# Side-chain replacements in an antibody Fv against a heavy-metal-associated domain protein

The target was a heavy-metal-associated domain protein from Burkholderiales.

Target sequence: MNIIDLDVQGMTCGACVQRVTTALAPIDGVQDVAVDLRAGRVRVTAEANVAPSQLISALAARRYESEVVTNGAPSGQATDSPPPPAAPEGGCCCS

Starting Fv, with the heavy chain (HC) and light chain (LC) each numbered sequentially: VH: EVQLVESGGGLVQPGGSLRLSCAASGFTLSSYFIHWVRQAPGKGLEWVASISPNLGLTSYADSVKGRFTISADTSKNTAYLQMNSLRAEDTAVYYCARDAGPSEYISPKGAYFAYWGQGTLVTVSS VL: DIQMTQSPSSLSASVGDRVTITCRASQSIGSYLAWYQQKPGKAPKLLIYSASTLQSGVPSRFSGSRSGTDFTLTISSLQPEDFATYYCQQYIGTPPITFGQGTKVEIK

Structure prediction before any mutation:
Amino acid sequence: MNIIDLDVQGMTCGACVQRVTTALAPIDGVQDVAVDLRAGRVRVTAEANVAPSQLISALAARRYESEVVTNGAPSGQATDSPPPPAAPEGGCCCS
Amino acid sequence: EVQLVESGGGLVQPGGSLRLSCAASGFTLSSYFIHWVRQAPGKGLEWVASISPNLGLTSYADSVKGRFTISADTSKNTAYLQMNSLRAEDTAVYYCARDAGPSEYISPKGAYFAYWGQGTLVTVSS
Amino acid sequence: DIQMTQSPSSLSASVGDRVTITCRASQSIGSYLAWYQQKPGKAPKLLIYSASTLQSGVPSRFSGSRSGTDFTLTISSLQPEDFATYYCQQYIGTPPITFGQGTKVEIK
């Protein structure tokens, strides 16, 4: 099993999470999709035959830009920048 | 040991309000998704609302959005469903339910309902 | 939204019969499907998760399977305590949650 960490732009609420999980979880060889909404990170547990580029393409098809996290440095999504609108239920872009 | 106990059901007029409680024991409520699921007499199960206090997330079915509010009081280990503008079609037994495992992250793994309360009946009738 | 179409809506069977209930998802949900049993006046009870994994304490006569977006609950030899209503539930999108309409298993 390989672990692929993705930095995913624009995940601001629970509806975004649903769209990400429904894009990635059904992919053959994907065993788990765990979303850290606060960090804008997605951890995919997958078999070796799942290429990171396949995951990036699946998210892009849903309008989520993403990239593989290779050194643990967070992307430019600062934890203290106006928080993803604090638990934004009514303002979620993904509804 | 894990228990969920609903209360607050009763008879209410259309347009009225009612607040349901889901008292949890045997686990720390704030660490889990808690769900309300309802069942109209003779009908199937319908998900209503979910909350994860630690993840700061709430979600609602379209049929109740804008009328119902899910909340939690972590000091009382209790979740609530505030139901406003009630309609006849809201008549149902309301269950609270919990996911199989705690939610450090949002994941479909374990997002099935291993634990259910006994339900509380809400009747909306003139 | 992901819709779960369950069939049949009811069936009549005798003790000892093999019973199958199906549930179809409107889109791919992987194996993120659970089955519940509900008796009158009681809360639902989890039988199966991950399409085919039995919950602890569930008799081995219950089994689940998946073929694409089609899911099957099988009771290999129906017992008197198995007369109940059965529901499937997708959990890939947590939430929203979607249940099938239910299948009532009655005594013939």

All structures and binding changes described here were computed predictions, not experimental observations.

## 1. LC Y91→T + LC I92→F

LC Y91→T + LC I92→F, applied to the starting design, was predicted to yield a far looser binder. In CDR-L3, LC I92 had hydrogen-bonded through its backbone to target T21 and packed against target T22, A25 and P26, whereas LC Y91 had made no steady contact. The mutant could not be placed on the target with confidence. Phenylalanine may have been too bulky, or threonine may have removed support from the loop. Neither was kept.

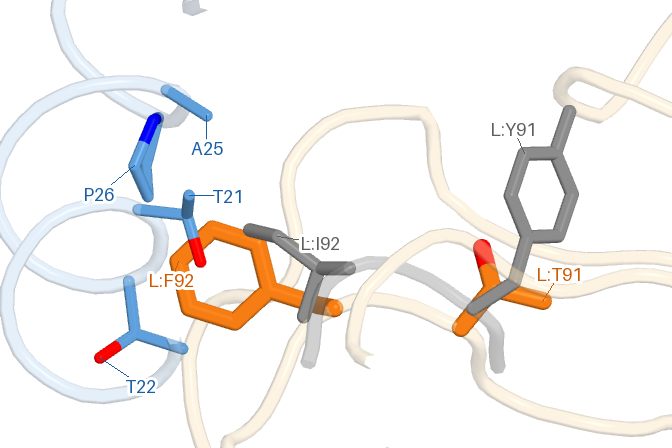
LC Y91→T + LC I92→F is overlaid on the earlier design's pose, with old side chains gray, new ones orange and target T21, T22, A25 and P26 blue. The close-ups each come from a single predicted structure, whose polar contacts are dashed; some don't hold up in repeat predictions, and the text doesn't count them.

## 2. HC Y105→W + HC S107→Y + LC P95→D

Our model estimated that HC Y105→W + HC S107→Y + LC P95→D greatly diminished binding. In CDR-H3, HC Y105 had lain along target strand residues A34, V35 and D36, while HC S107 had touched target A34 and hydrogen-bonded to target D32 and the V33 backbone. LC P95 had only grazed target Q18. No reliable pose emerged, so the enlarged CDR-H3 side chains could not be assessed apart from the new charge in CDR-L3. The starting design was retained.

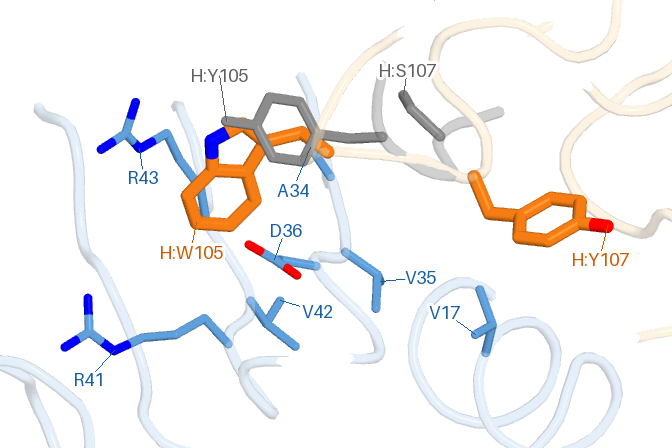
HC Y105→W + HC S107→Y is shown near target V17, A34, V35 and D36.

## 3. HC I106→L + HC S107→T + LC G93→S

The HC I106→L + HC S107→T + LC G93→S mutant was predicted to be far less able to bind and was dropped. HC I106 had packed against target V17 and formed a backbone-to-backbone hydrogen bond with target V35, next to the polar contacts of HC S107. LC G93 had brushed target Q18, T21 and T22. The new contacts were uncertain. Although the replacements were chemically conservative, altered branching or added volume may have hindered the close approach of either loop.

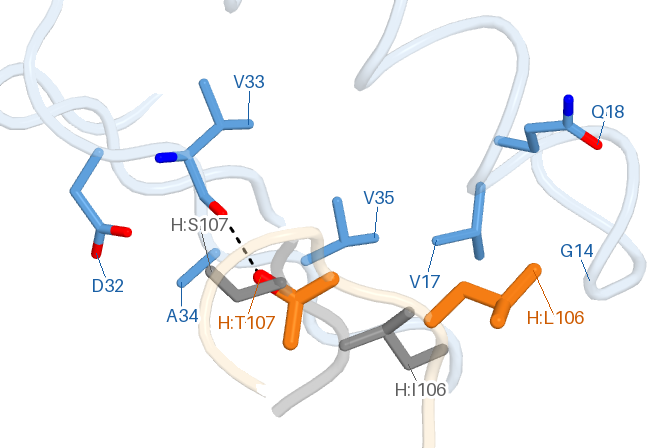
HC I106→L + HC S107→T is shown with target V17 and D32 through V35.

## 4. HC K109→N + LC I92→M

HC K109→N + LC I92→M yielded a much looser binder in the model and was not kept. HC K109 in CDR-H3 had rested against target D32, and LC I92 against the target helix. The mutant had no dependable binding geometry. Losing a positive charge beside aspartate was one plausible cause, and exchanging branched isoleucine for longer, more flexible methionine was another.

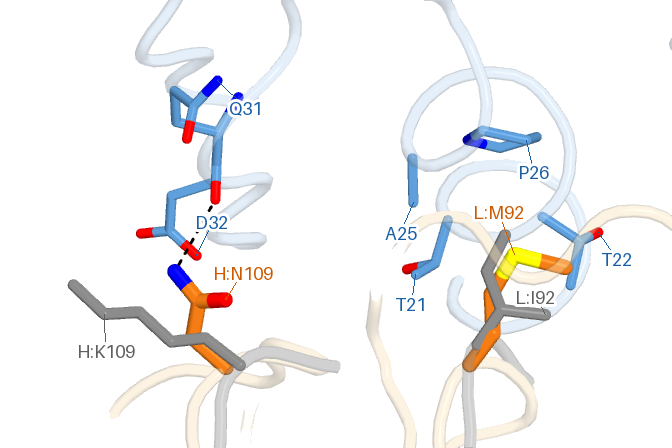
HC K109→N + LC I92→M is shown with target T21, T22, A25, P26, Q31 and D32.

## 5. HC P108→V

Our model estimated that HC P108→V diminished binding. This CDR-H3 proline had packed against target T21, and with valine the position of the Fv became uncertain. Because valine is also small and nonpolar, the loss suggested a role for the proline ring itself, perhaps in holding the loop's shape. Proline was retained.

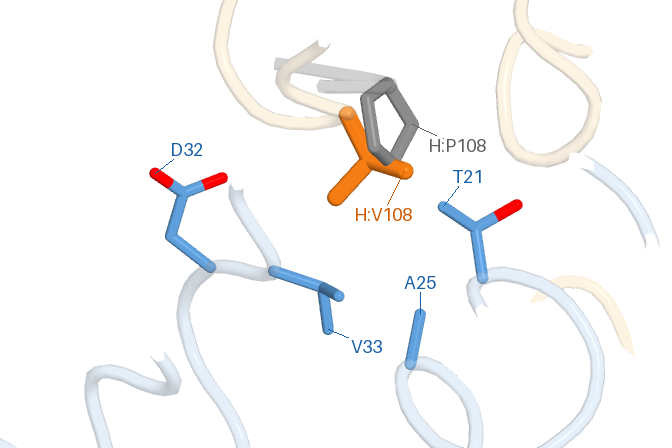
HC P108→V is shown with target T21, A25, D32 and V33.

## 6. HC L55→M + HC P108→E + LC I92→H

HC L55→M + HC P108→E + LC I92→H was predicted to leave the Fv much less able to bind. HC L55 in CDR-H2 had made no steady contact, but HC P108 and LC I92 had both presented nonpolar side chains to the target helix. No trustworthy pose was obtained. Placing charged or polar groups there may have carried a cost in shedding water, although no replacement was isolated. All were discarded.

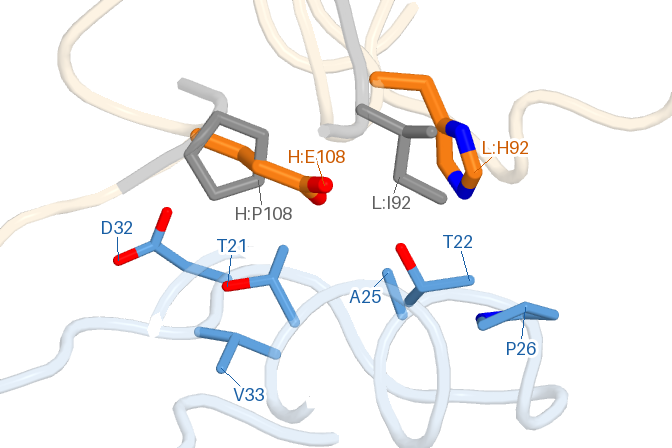
HC P108→E + LC I92→H is shown with target T21, T22, A25, P26, D32 and V33.

## 7. HC N54→D

HC N54→D yielded a binder computed to be about equivalent to the best design so far. Neither asparagine nor aspartate at this CDR-H2 position engaged the target consistently, which probably explained why the added charge mattered little. The replacement was not carried forward.

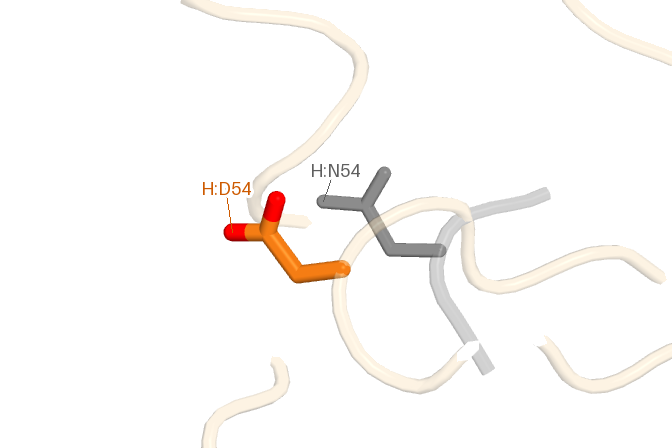
HC N54→D is shown with no target residue close enough to draw.

## 8. HC L55→F + LC G93→V

By our model's estimate, HC L55→F + LC G93→V weakened binding, and the mutant was set aside. HC L55 had lacked a steady target partner, while LC G93 had lightly touched target Q18, T21 and T22. The mutant's contacts could not be assigned reliably. A branched side chain may have fitted poorly where glycine had passed close to the helix.

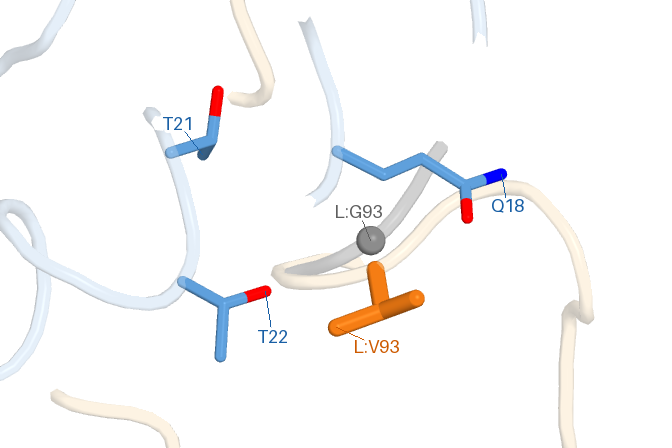
LC G93→V is shown with target Q18, T21 and T22.

## 9. HC Y105→E + HC I106→T

The HC Y105→E + HC I106→T mutant was modelled as far less able to bind and was not kept. The original residues had covered target V17 and the strand from A34 to D36, and no convincing pose was found without them. Both replacements reduced nonpolar surface, and glutamate may also have been repelled by target D36.

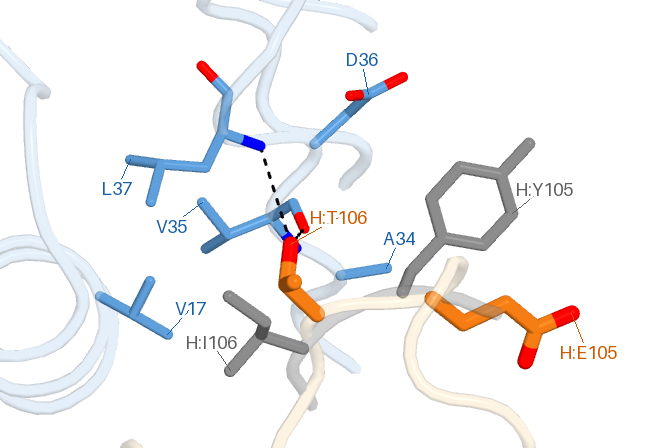
HC Y105→E + HC I106→T is shown with target V17 and A34 through L37.

## 10. LC G93→I

LC G93→I, applied alone, gave a far looser predicted binder. The light contacts of glycine with target Q18, T21 and T22 gave way to an uncertain placement. Consistent with the mutants carrying serine or valine here, this suggested that the position had little room for a side chain or needed glycine's backbone freedom. The starting design remained the best design so far.

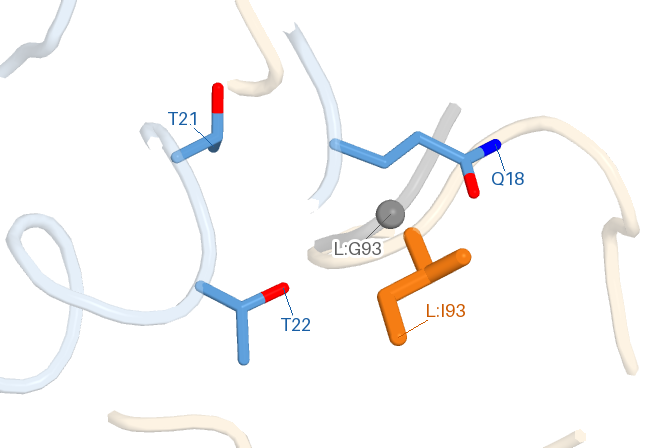
LC G93→I is shown beside target Q18, T21 and T22.

## 11. HC F33→W + HC G110→D

Our model estimated that HC F33→W + HC G110→D left binding essentially unchanged. These positions, in CDR-H1 and CDR-H3 respectively, made no persistent target contact before or after. The larger ring and added charge thus appeared to be tolerated without benefit, and neither was adopted.

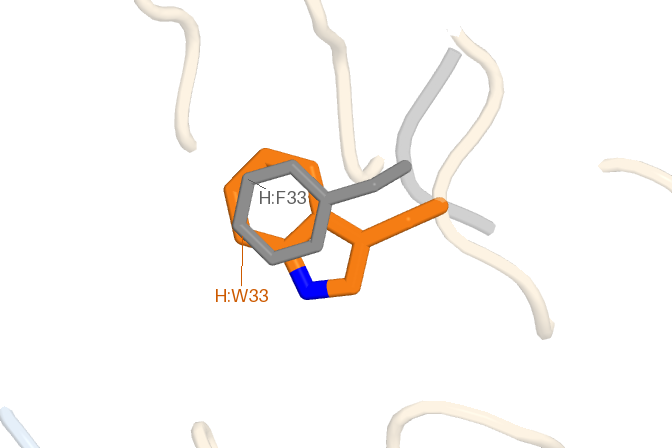
HC F33→W is shown with no target residue within drawing distance.

## 12. HC I106→V + LC Y32→H

HC I106→V + LC Y32→H was predicted to leave the Fv far less able to bind. HC I106 had contacted target V17 and the V35 backbone, and LC Y32 in CDR-L1 had packed against target A25. The mutant's pose was unresolved. Both side chains became smaller, so either might have fallen short of its partner on the helix. Both replacements were dropped.

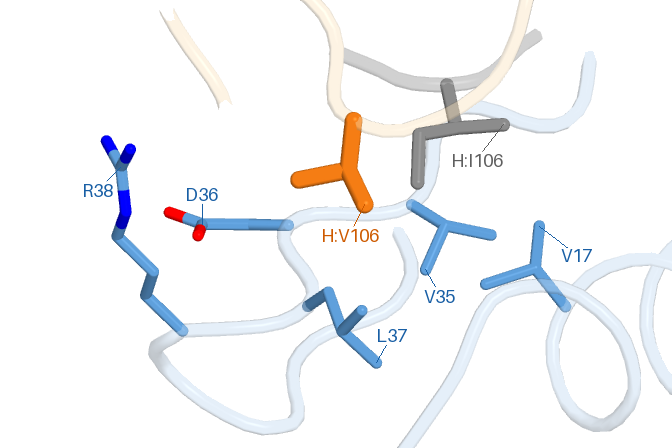
HC I106→V is overlaid on the earlier design's pose, with target V17 and V35 through R38.

## 13. HC L55→F + LC I92→V

HC L55→F + LC I92→V was predicted to yield a tighter binder. LC V92 kept the backbone hydrogen bond to target T21 and the packing against target P26, but lost isoleucine's contacts with target T22 and A25. HC F55, like the leucine before it, had no steady contact.

The contacts did not explain the gain, and neither replacement could be credited alone. Valine may have let CDR-L3 settle more easily while preserving isoleucine's branching. This mutant became the best design so far.

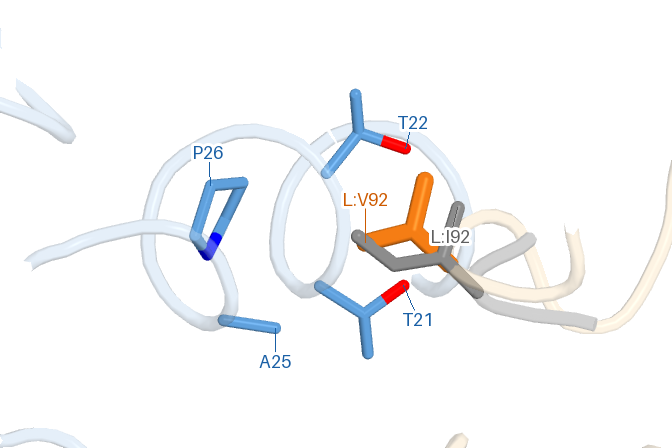
LC I92→V is shown with target T21, T22, A25 and P26.

## 14. HC S107→R

Our model estimated that HC S107→R did not appreciably change binding. In the best design so far, serine had hydrogen-bonded to target D32 and the V33 backbone. Arginine instead formed a salt bridge with target D32 and packed against target A34. The new interactions apparently just offset those lost, and serine was retained.

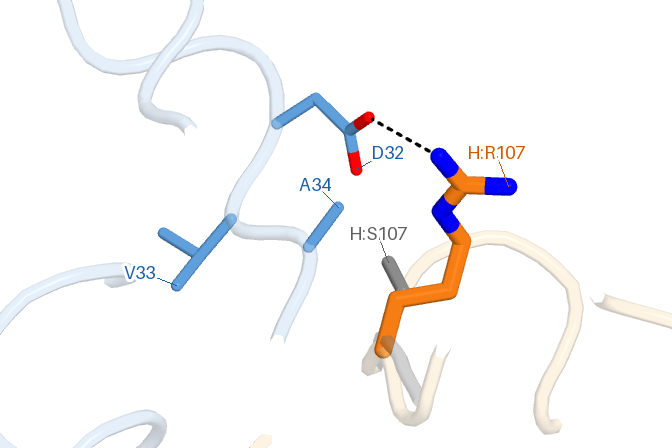
HC S107→R is shown with target D32, V33 and A34.

## 15. LC T94→D

The LC T94→D mutant was computed to be much less able to bind and was discarded. Threonine had only skimmed target T21, and aspartate made no steady contact. The backbone hydrogen bond from LC V92 to target T21 also disappeared. The carboxylate may have favored solvent and shifted CDR-L3, so that a marginal position disturbed a nearby anchor.

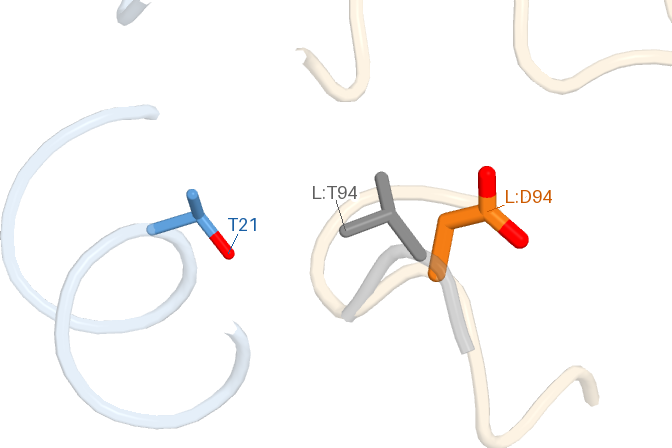
LC T94→D is shown with target T21.

## 16. LC Y32→W

LC Y32→W, applied to the best design so far, yielded a tighter binder in the model. Tyrosine had packed against target A25. Tryptophan preserved that contact, added a hydrogen bond to the A25 backbone and reached target Q31. The larger indole ring, with its NH donor, seemed suited to spanning the helix end and the neighboring strand. The replacement was carried forward.

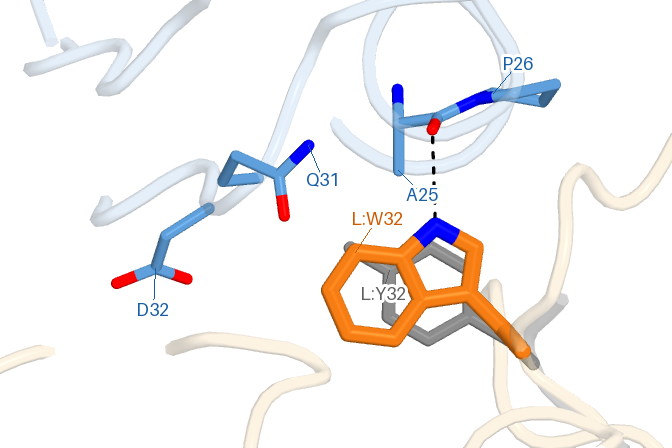
LC Y32→W is shown with target A25, P26, Q31 and D32.

## 17. HC K109→S

Our model estimated that HC K109→S sharply diminished binding. Lysine had packed against target D32, whereas serine hydrogen-bonded to it, and HC L57 gained a contact with target G14. These new contacts did not account for the loss. As with the earlier asparagine mutant, removing a long, positively charged side chain beside aspartate may have been costly. Lysine was retained.

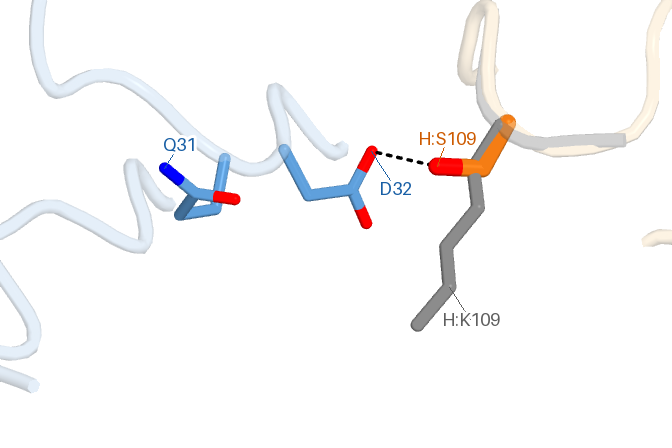
HC K109→S is shown with target Q31 and D32.

## 18. HC F113→L + LC T94→V + LC P96→S

HC F113→L + LC T94→V + LC P96→S was predicted to leave the Fv better able to bind. LC T94 had no steady contact in the best design so far, but valine packed against target T21. LC S96 lay against target Q18 as proline had, and HC position 113 in CDR-H3 had no steady target partner with either residue. Exchanging threonine's hydroxyl for a methyl group plausibly improved packing, in keeping with the poor result for aspartate, but its contribution was not isolated. All three replacements were kept.

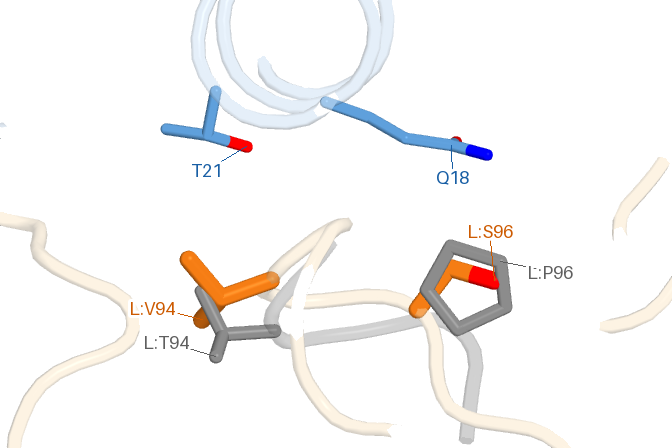
LC T94→V + LC P96→S is shown with target Q18 and T21.

## Resulting design and target preferences

The overall best design was mutant 18, which carried HC L55→F + HC F113→L + LC Y32→W + LC I92→V + LC T94→V + LC P96→S. It was predicted to bind far better than the starting design, and its interface was modelled with confidence.

Final sequence: VH: EVQLVESGGGLVQPGGSLRLSCAASGFTLSSYFIHWVRQAPGKGLEWVASISPNFGLTSYADSVKGRFTISADTSKNTAYLQMNSLRAEDTAVYYCARDAGPSEYISPKGAYLAYWGQGTLVTVSS VL: DIQMTQSPSSLSASVGDRVTITCRASQSIGSWLAWYQQKPGKAPKLLIYSASTLQSGVPSRFSGSRSGTDFTLTISSLQPEDFATYYCQQYVGVPSITFGQGTKVEIK

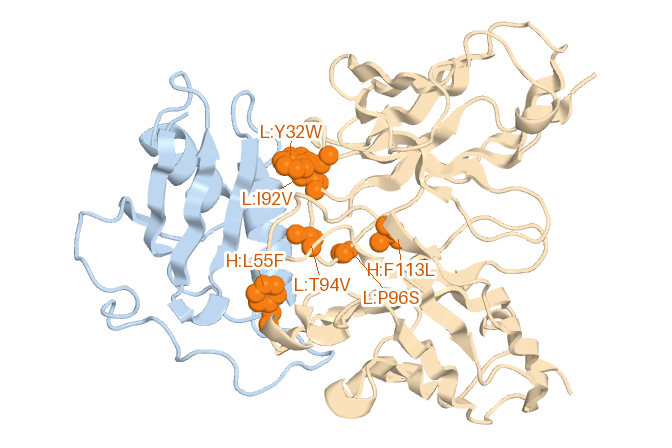
The whole final complex is shown with the target pale blue, the binder pale orange and side chains that differ from the start as orange spheres.

The predictions favored a binder that held the target strand with CDR-H3 and the helix with both chains. In CDR-H3, they favored aromatic HC Y105 along target A34 to D36, nonpolar HC I106 against target V17 with its backbone bonded to target V35, and rigid HC P108 against target T21. Target D32 was best served by long, positive HC K109, together with serine or arginine at HC 107. HC L57 added a contact with target G14 but was never varied.

On the light chain, the clearest preference was tryptophan at LC 32, facing target A25 and Q31. Compact, nonpolar valines at LC 92 and 94, flanking an unchanged LC G93, appeared to suit the surface around target T21 and P26, although both arrived with other replacements. Either proline or serine at LC 96 could contact target Q18.

The predictions argued against bulk at LC 93, negative charge at LC 94, loss of the HC P108 ring and short, neutral residues at HC 109. Mutants that altered HC Y105 or HC I106, or placed a ring or methionine at LC 92, also fared poorly, though always in combination. Replacements confined to positions outside the interface left predicted binding about the same.